Client: The target is a two-component system response regulator from Polaribacter: MDKIKTVLIDTDESFLRRLNSLLANFKEVEVIGAFENANEGLDFILKNEPDLAFVQIEMPNLSGLEIAEEISKRETNVKIILVSEHSHYAVKALKVMVFDYLLKPISIDELKTSLQRFNIKYKINLNNRELQIIREMSNGLSSQNIGEKLCISRHTVDTYRRSILEKTACQNTAQLIKFSLKSGLI

The starting design is a 70-residue minibinder: SVMEFGRKAEAAAKAGDNKTFVYFAKKFFEGMKKTHPENEDVQASLAEIEKGPEMEKLKRFHRIYFKQVQ

Co-folded model of the target and the binder:
Amino acid sequence: MDKIKTVLIDTDESFLRRLNSLLANFKEVEVIGAFENANEGLDFILKNEPDLAFVQIEMPNLSGLEIAEEISKRETNVKIILVSEHSHYAVKALKVMVFDYLLKPISIDELKTSLQRFNIKYKINLNNRELQIIREMSNGLSSQNIGEKLCISRHTVDTYRRSILEKTACQNTAQLIKFSLKSGLI
Amino acid sequence: SVMEFGRKAEAAAKAGDNKTFVYFAKKFFEGMKKTHPENEDVQASLAEIEKGPEMEKLKRFHRIYFKQVQ
């Protein structure tokens, strides 16, 4: 699976270091740039088209909301996670169609949840059969019962189960079901 | 209490229980409206619930606002 090429933009250098350190816990993420200057960060995004950018809202000269708006005009596939100390920007952020909004301080669990959702939506290619199998697993059906319901062999179901665990980076069925429910996949 | 509704809503969101989440999120925001009737986050969240919420949007509003007010 290709890594999530990620850019960080925040005038607070110590937050950039902390966020980079937190993101290092995620093998699927590659930070390709970190910028204290909002305009330099925007220029880098427009030139390099990363998959994802973490952008502080409150910055001098060019806000994160303005960056998100400018990116939306360019019809890139770059997704934005806005970060802020304040909740009141969440309504304004709806207008610019950002992928997520995280309130500082950001925990590793919050990052994990947001990145897992990003992977499902944009990086993990789950087809309709794979999604159907996840739903049946969440209903408690065995591989044999799923196979009977879907008119495929138990071995085929087991192959799908292994593929889904690999694609989702989940270690077992319980983790996959919890992940899928939390992420809205099912 | 209002904060208990917020905690229950977050737990339901983590569990993927959308019906329980909406129930407690509504209770939370209705309670916050009594003390903060003009708050934009509270008003937008209740409006989202009333129109039939988009789950990812309502979960984001609740998570962010509840974290802020704790």
């Amino acid at each position: 699976m290709d890594k999530i090429k990620t850019v960080l933009i925040d005038t607070d250098e110590s937050f950039l270091r902390r966020l980079n350190s937190l993101l290092a816990n995620f093998k699927e993420v590659e930070v390709i740039g970190a910028f204290e200057n909002a305009n330099e960060g925007l220029d880098f995004i427009l030139k390099n088209e990363p998959d994802l950018a973490f952008v502080q809202i409150e910055m001098p000269n060019l806000s994160g909301l303005e960056i998100a708006e400018e990116i939306s005009k360019r019809e890139t596939n770059v997704k934005i996670i806005l970060v802020s100390e304040h909740s009141h920007y969440a309504v304004k952020a709806l207008k610019v169609m950002v992928f997520d909004y995280l309130l500082k301080p950001i925990s590793i669990d919050e990052l994990k949840t947001s990145l897992q959702r990003f992977n499902i939506k944009y990086k993990i290619n789950l087809n309709n059969r794979e999604l159907q199998i996840i739903r049946e697993m969440s209903n408690g059906l065995s591989s044999q019962n799923i196979g009977e319901k879907l008119c495929i062999s138990r071995h085929t179901v087991d192959t799908y189960r292994r593929s889904i665990l690999e694609k989702t980076a989940c270690q077992n069925t319980a983790q996959l079901i919890k992940f899928s429910l939390k992420s809205g996949l099912i | 209490s209002v904060m208990e509704f917020g905690r229950k809503a977050e737990a339901a969101a983590k569990a993927g229980d959308n019906k329980t989440f909406v129930y407690f999120a509504k209770k939370f925001f209705e309670g916050m409206k009594k003390t903060h009737p003009e708050n934009e986050d509270v008003q937008a969240s209740l409006a989202e619930i009333e129109k039939g919420p988009e789950m990812e949007k309502l979960k984001r509003f609740h998570r962010i606002y509840f974290k802020q007010v704790q």

What does the site look like?

Consultant: The target offers a hydrophobic patch (A90, V91, L94, V98, Y101, L103) bordered by S87, D100, E110 and R117. The binder meets it mainly through helix 4, with help from helix 3. Residues numbered above 70 belong to the target, the others we discuss to the binder. All structures and outcomes are computational estimates, and none is measured.

Client: How does the first trial, K14→M/A15→L, fare?

Consultant: It ranks worse than the start, which remains the baseline, our best design so far. In helix 1, K14 only grazes target K182 and A15 has no stable contact. The variant cannot be placed reliably, which these sparse contacts do not explain.

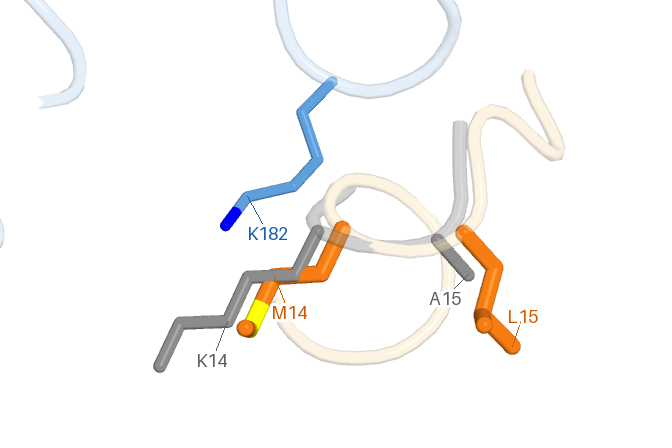
K14→M/A15→L near target K182, overlaid on the earlier pose, with old side chains gray, new ones orange and target residues blue. These views use one predicted model apiece and draw its polar contacts as dashes; the text counts only contacts that most of the models share.

Client: What about D41→Y/R60→V/Q68→S?

Consultant: Predicted affinity decreases. In the baseline, D41 and Q68 hydrogen-bond to target S87, and R60 forms a salt bridge with D100. Losing these polar links may matter, but the variant's placement is uncertain.

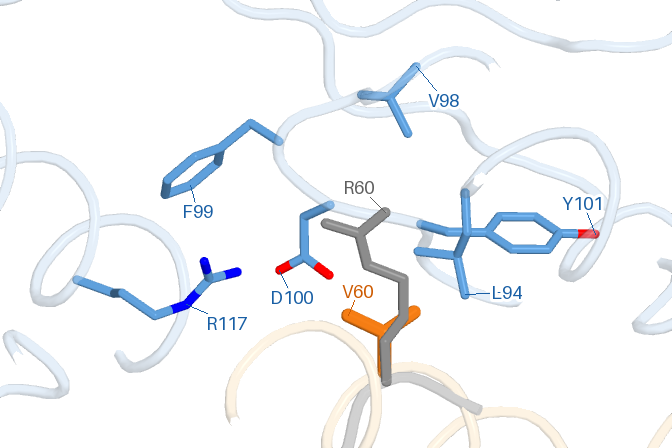
R60→V near target F99, D100 and Y101.

Client: And R60→F/F61→L/I64→A, all in helix 4?

Consultant: This ranks far better and becomes the baseline. F60 gives up arginine's salt bridge but spreads over target A93, L94, V98, D100 and Y101, and no longer puts a positive charge beside R117. L61 touches A90 and V91, while A64 retains contact with S87 and Y101. A ring plausibly suits this largely nonpolar surface, though the substitutions share the credit.

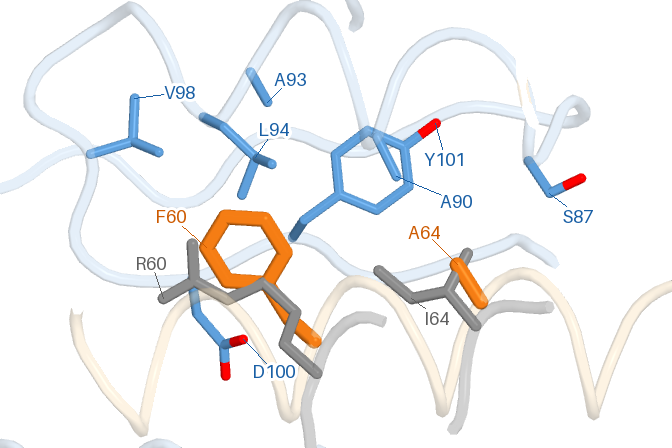
R60→F/I64→A near target S87, L94, V98 and Y101.

Client: What does E48→L/K57→F/F60→I do?

Consultant: It is inferior by the score. F57 reaches target M97 but lacks lysine's hydrogen bond to the L94 backbone. L48 loses contact with L94, and I60 holds only L94 and Y101, suggesting poorer coverage of the patch.

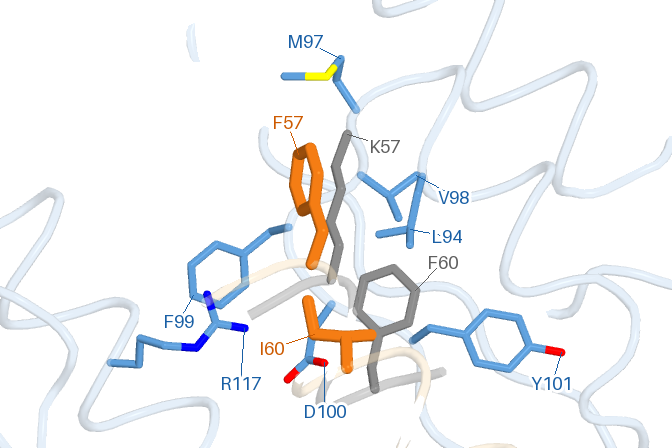
F60→I/K57→F near target L94, M97 and Y101.

Client: How about K57→I/F60→K/L61→V?

Consultant: Predicted affinity decreases sharply, and no dependable pose emerges. Lysine would bring charge where F60 covers nonpolar target residues, and the shorter V61 might fall short of A90 and V91.

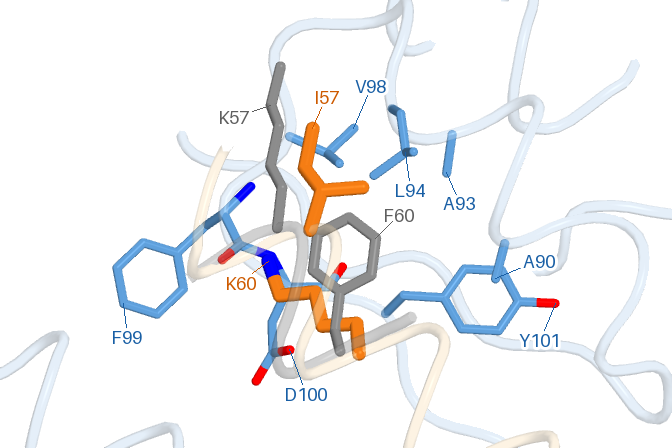
F60→K/K57→I overlaid on the earlier pose, near target L94, V98 and Y101.

Client: What happens with E56→D/Y65→Q/K67→L?

Consultant: It ranks far worse, with its placement unresolved. In the baseline, E56 pairs with target R117 and Y65 rests against S87 and V91. K67 pairs with E110 and hydrogen-bonds to the backbone of L103 and P105, which a leucine side chain cannot do.

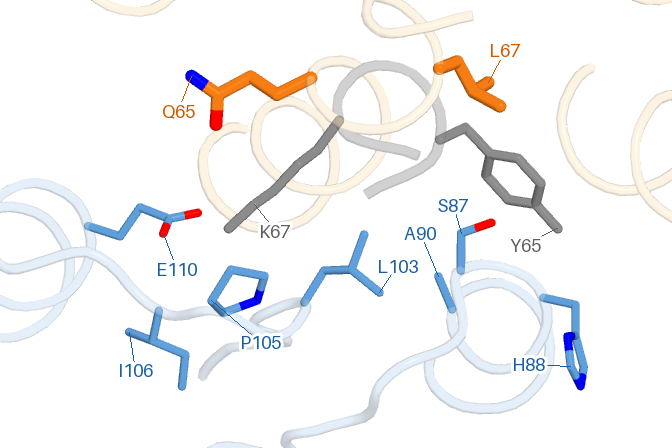
K67→L/Y65→Q overlaid on the earlier pose, near target S87, L103, P105 and E110.

Client: And A64→E/Y65→Q/Q68→S?

Consultant: By the score, it is far inferior. All three original residues touch target S87, and the variant has no trustworthy pose. Burying glutamate against Y101 could be costly, as could shortening its two neighbours on the helix.

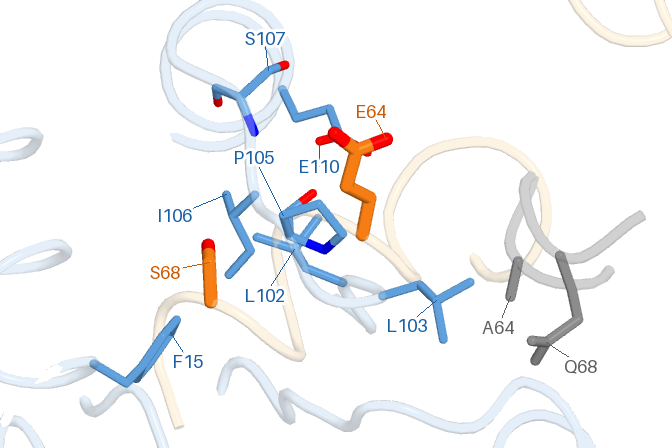
A64→E/Q68→S overlaid on the earlier pose, near target L103, P105 and E110.

Client: Where does K14→Y/D41→N/A64→L rank?

Consultant: It ranks worse. Y14 leans on target K182, N41 hydrogen-bonds to S87, and L64 reaches A90, Y101 and L103. However, E56 loses its salt bridge to R117 and E48 leaves L94, perhaps offsetting those gains.

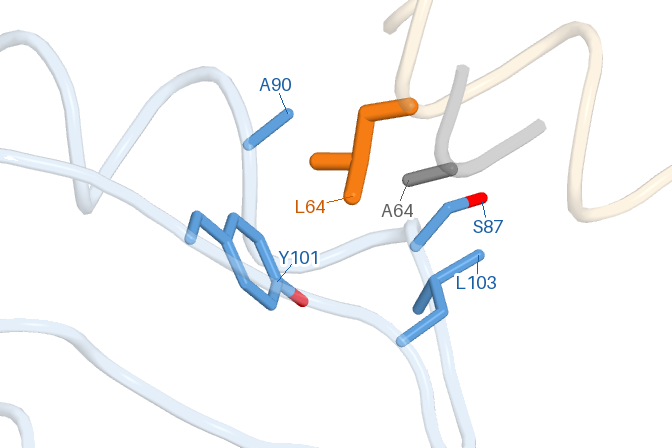
A64→L near target S87, A90, Y101 and L103.

Client: What about D41→I/S45→A/A64→V?

Consultant: Predicted affinity increases, making this the baseline. In helix 3, I41 trades aspartate's contact with target H88 for S87 and A90, while A45 makes no lasting contact. V64 adds A90 and L103 to alanine's contacts. Fuller nonpolar packing is the likely benefit. The E56 salt bridge disappears here too, so its loss alone cannot explain the previous trial.

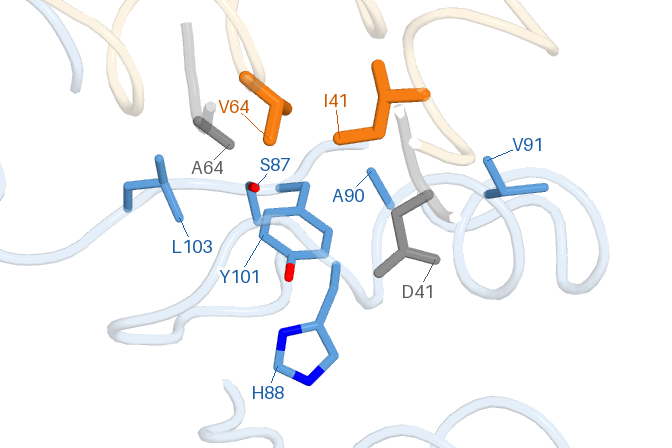
A64→V/D41→I near target S87, A90, Y101 and L103.

Client: How does A15→W/G16→F/I41→Y compare?

Consultant: It ranks far worse and has no clear docking position. A15 and loop residue G16 only brush target L181, whereas I41 lies against S87 and A90. Tyrosine may crowd that spot, and replacing glycine may strain the loop.

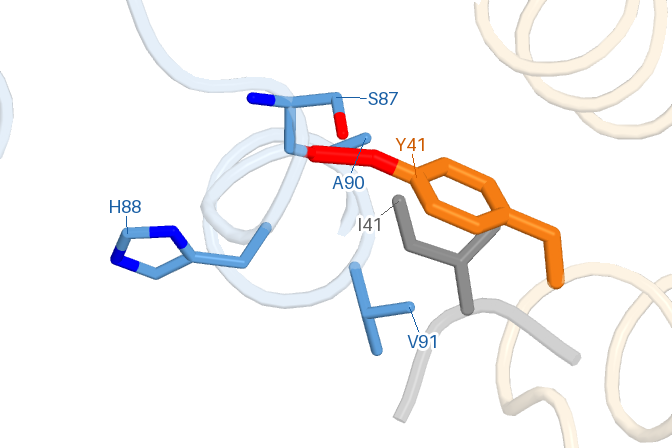
I41→Y near target S87, H88, A90 and V91.

Client: And E56→D/F60→Y/R63→E?

Consultant: There is a large decrease in predicted affinity. D56 gains a salt bridge to target K121, and Y60 hydrogen-bonds to the A90 backbone but loses V98 and D100. E63 forfeits arginine's salt bridge to D100. The new polar links apparently fail to compensate.

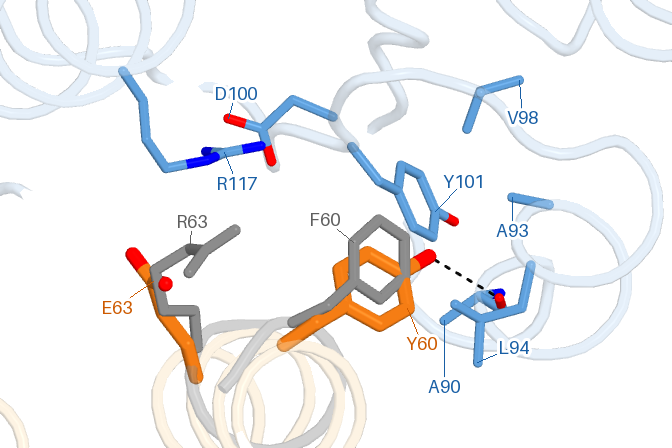
F60→Y/R63→E near target A90, V98, D100 and R117.

Client: What comes of A45→S/Q68→E?

Consultant: It is superior by the score and becomes the baseline. The restored S45 has no persistent target contact, and E68 hydrogen-bonds to the side chain and backbone of target S87, just as Q68 does. Contact with A90 passes from V64 to L61. These similar contacts leave the gain unexplained.

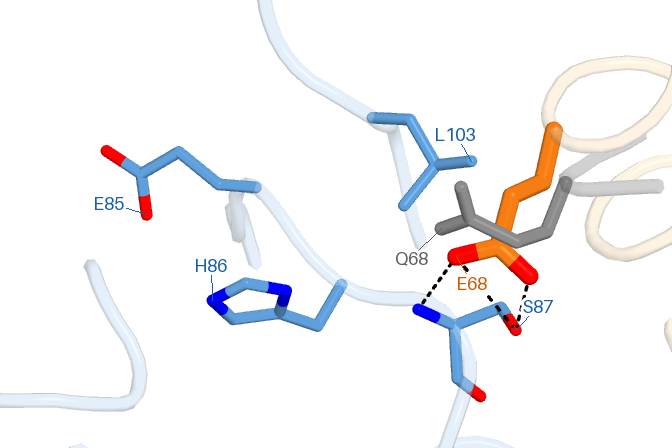
Q68→E near target E85, H86, S87 and L103.

Client: How about L61→F/K67→Y?

Consultant: That ranks far worse, without a reliable pose. L61 sits against target A90 and L94, as F61 does in the start. Suspicion therefore falls more on Y67, which cannot reproduce lysine's salt bridge to E110, though the trial does not separate them.

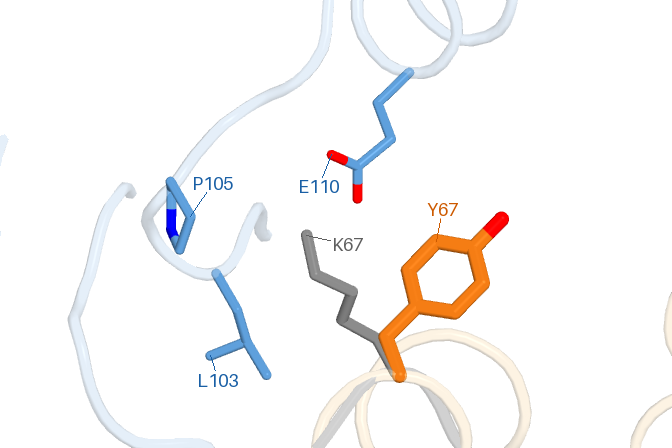
K67→Y overlaid on the earlier pose, near target L103, P105 and E110.

Client: What does E40→K/R63→L/E68→I give?

Consultant: Predicted affinity decreases steeply, and the new contacts are uncertain. E40 touches target V91 in the baseline. The nonpolar side chains at 63 and 68 can neither pair with D100 nor hydrogen-bond to S87, a plausible cost.

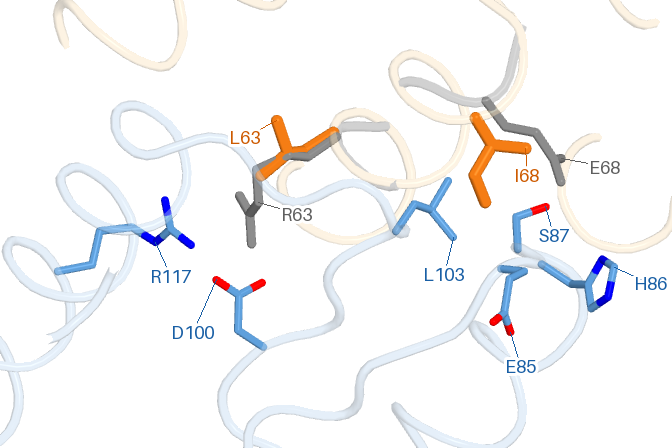
E68→I/R63→L overlaid on the earlier pose, near target S87, D100 and R117.

Client: And G16→L/I41→K/F60→Y?

Consultant: This is far inferior by the score. L16 merely skims target K182, K41 hydrogen-bonds to S87 but leaves A90, and E40 loses V91. Y60 again bonds to the A90 backbone while losing V98 and D100, suggesting that its hydroxyl repositions the ring.

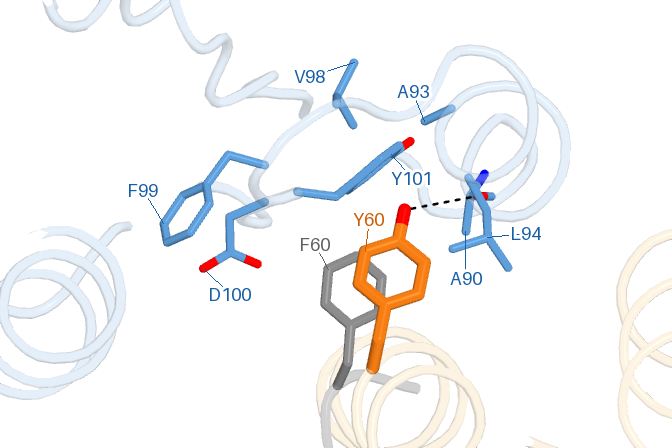
F60→Y near target A90, L94, V98 and Y101.

Client: How does K57→I/R63→K/E68→Q fare?

Consultant: It ranks worse. I57 sits more fully against target L94, K63 preserves the D100 salt bridge, and Q68 keeps the hydrogen bond to the S87 backbone but not to its side chain. That loss may contribute, but the contacts give no clear cause.

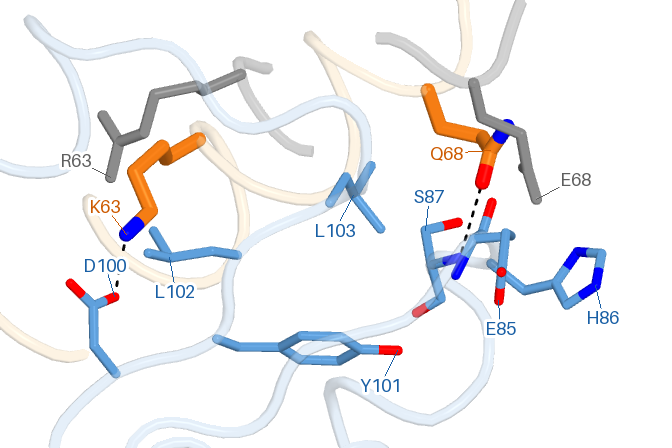
E68→Q/R63→K near target S87, D100 and L103.

Client: What about F60→L/V64→L/E68→M?

Consultant: Predicted affinity decreases greatly. L60 loses target A90 and V98, and M68 touches S87 without hydrogen bonds. L64 gains A90 as L61 loses it. Hydrophobicity alone seems not to replace the ring's breadth or the polar links.

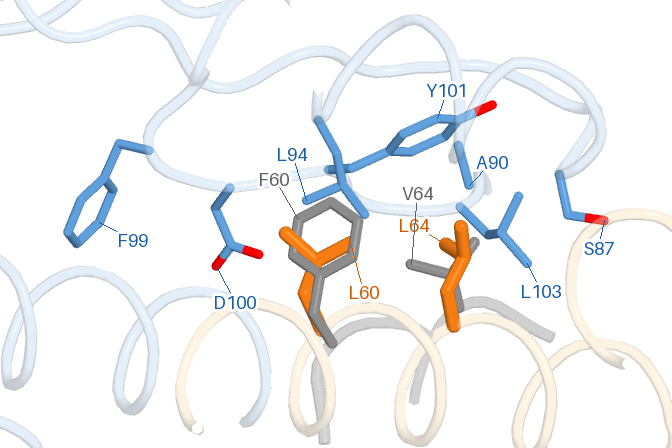
F60→L/V64→L near target A90, L94, Y101 and L103.

Client: And I41→L/R63→N/V64→M?

Consultant: It ranks far worse and cannot be positioned with confidence. N63 lacks the charge that pairs R63 with target D100, while L41 and M64 may fit around S87 less neatly than the beta-branched I41 and V64.

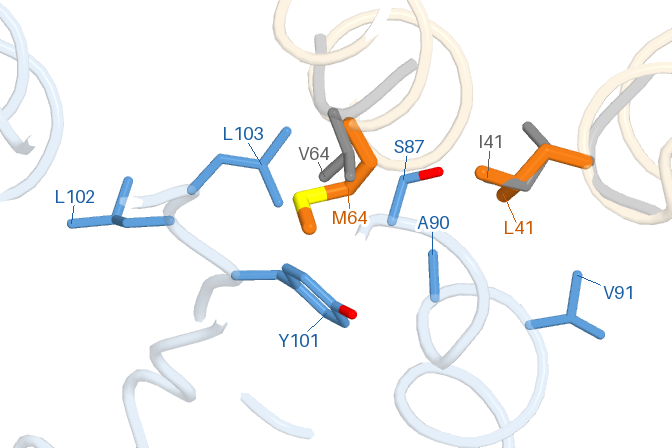
V64→M/I41→L overlaid on the earlier pose, near target S87, A90 and Y101.

Client: Which design ranks best overall?

Consultant: The baseline from the A45→S/Q68→E trial, which ranks far better than the start and has a confidently predicted interface. Its net substitutions are D41→I/R60→F/F61→L/I64→V/Q68→E, giving: SVMEFGRKAEAAAKAGDNKTFVYFAKKFFEGMKKTHPENEIVQASLAEIEKGPEMEKLKFLHRVYFKEVQ

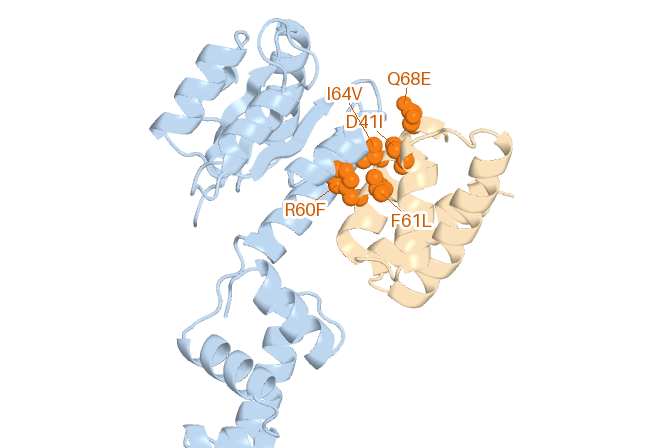
The final complex, with the target pale blue, the binder pale orange and side chains that differ from the start as orange spheres.

Client: What does this target want from a binder?

Consultant: The predictions favor a nonpolar centre: phenylalanine at binder position 60 across target A90, L94, V98 and Y101, leucine at 61, compact valine at 64 against Y101 and L103, and isoleucine at 41 beside S87 and A90. Around it they favor polar partners: arginine at 63 for D100, lysine at 67 for E110 and the nearby backbone, and glutamate at 68 for S87.

They disfavor tyrosine, positive charge or smaller aliphatic residues at 60, tyrosine or lysine at 41, long or charged side chains at 64, nonpolar residues at 68, and loss of positive charge at 63 or 67. Because every trial combines substitutions, each single-position preference remains an inference.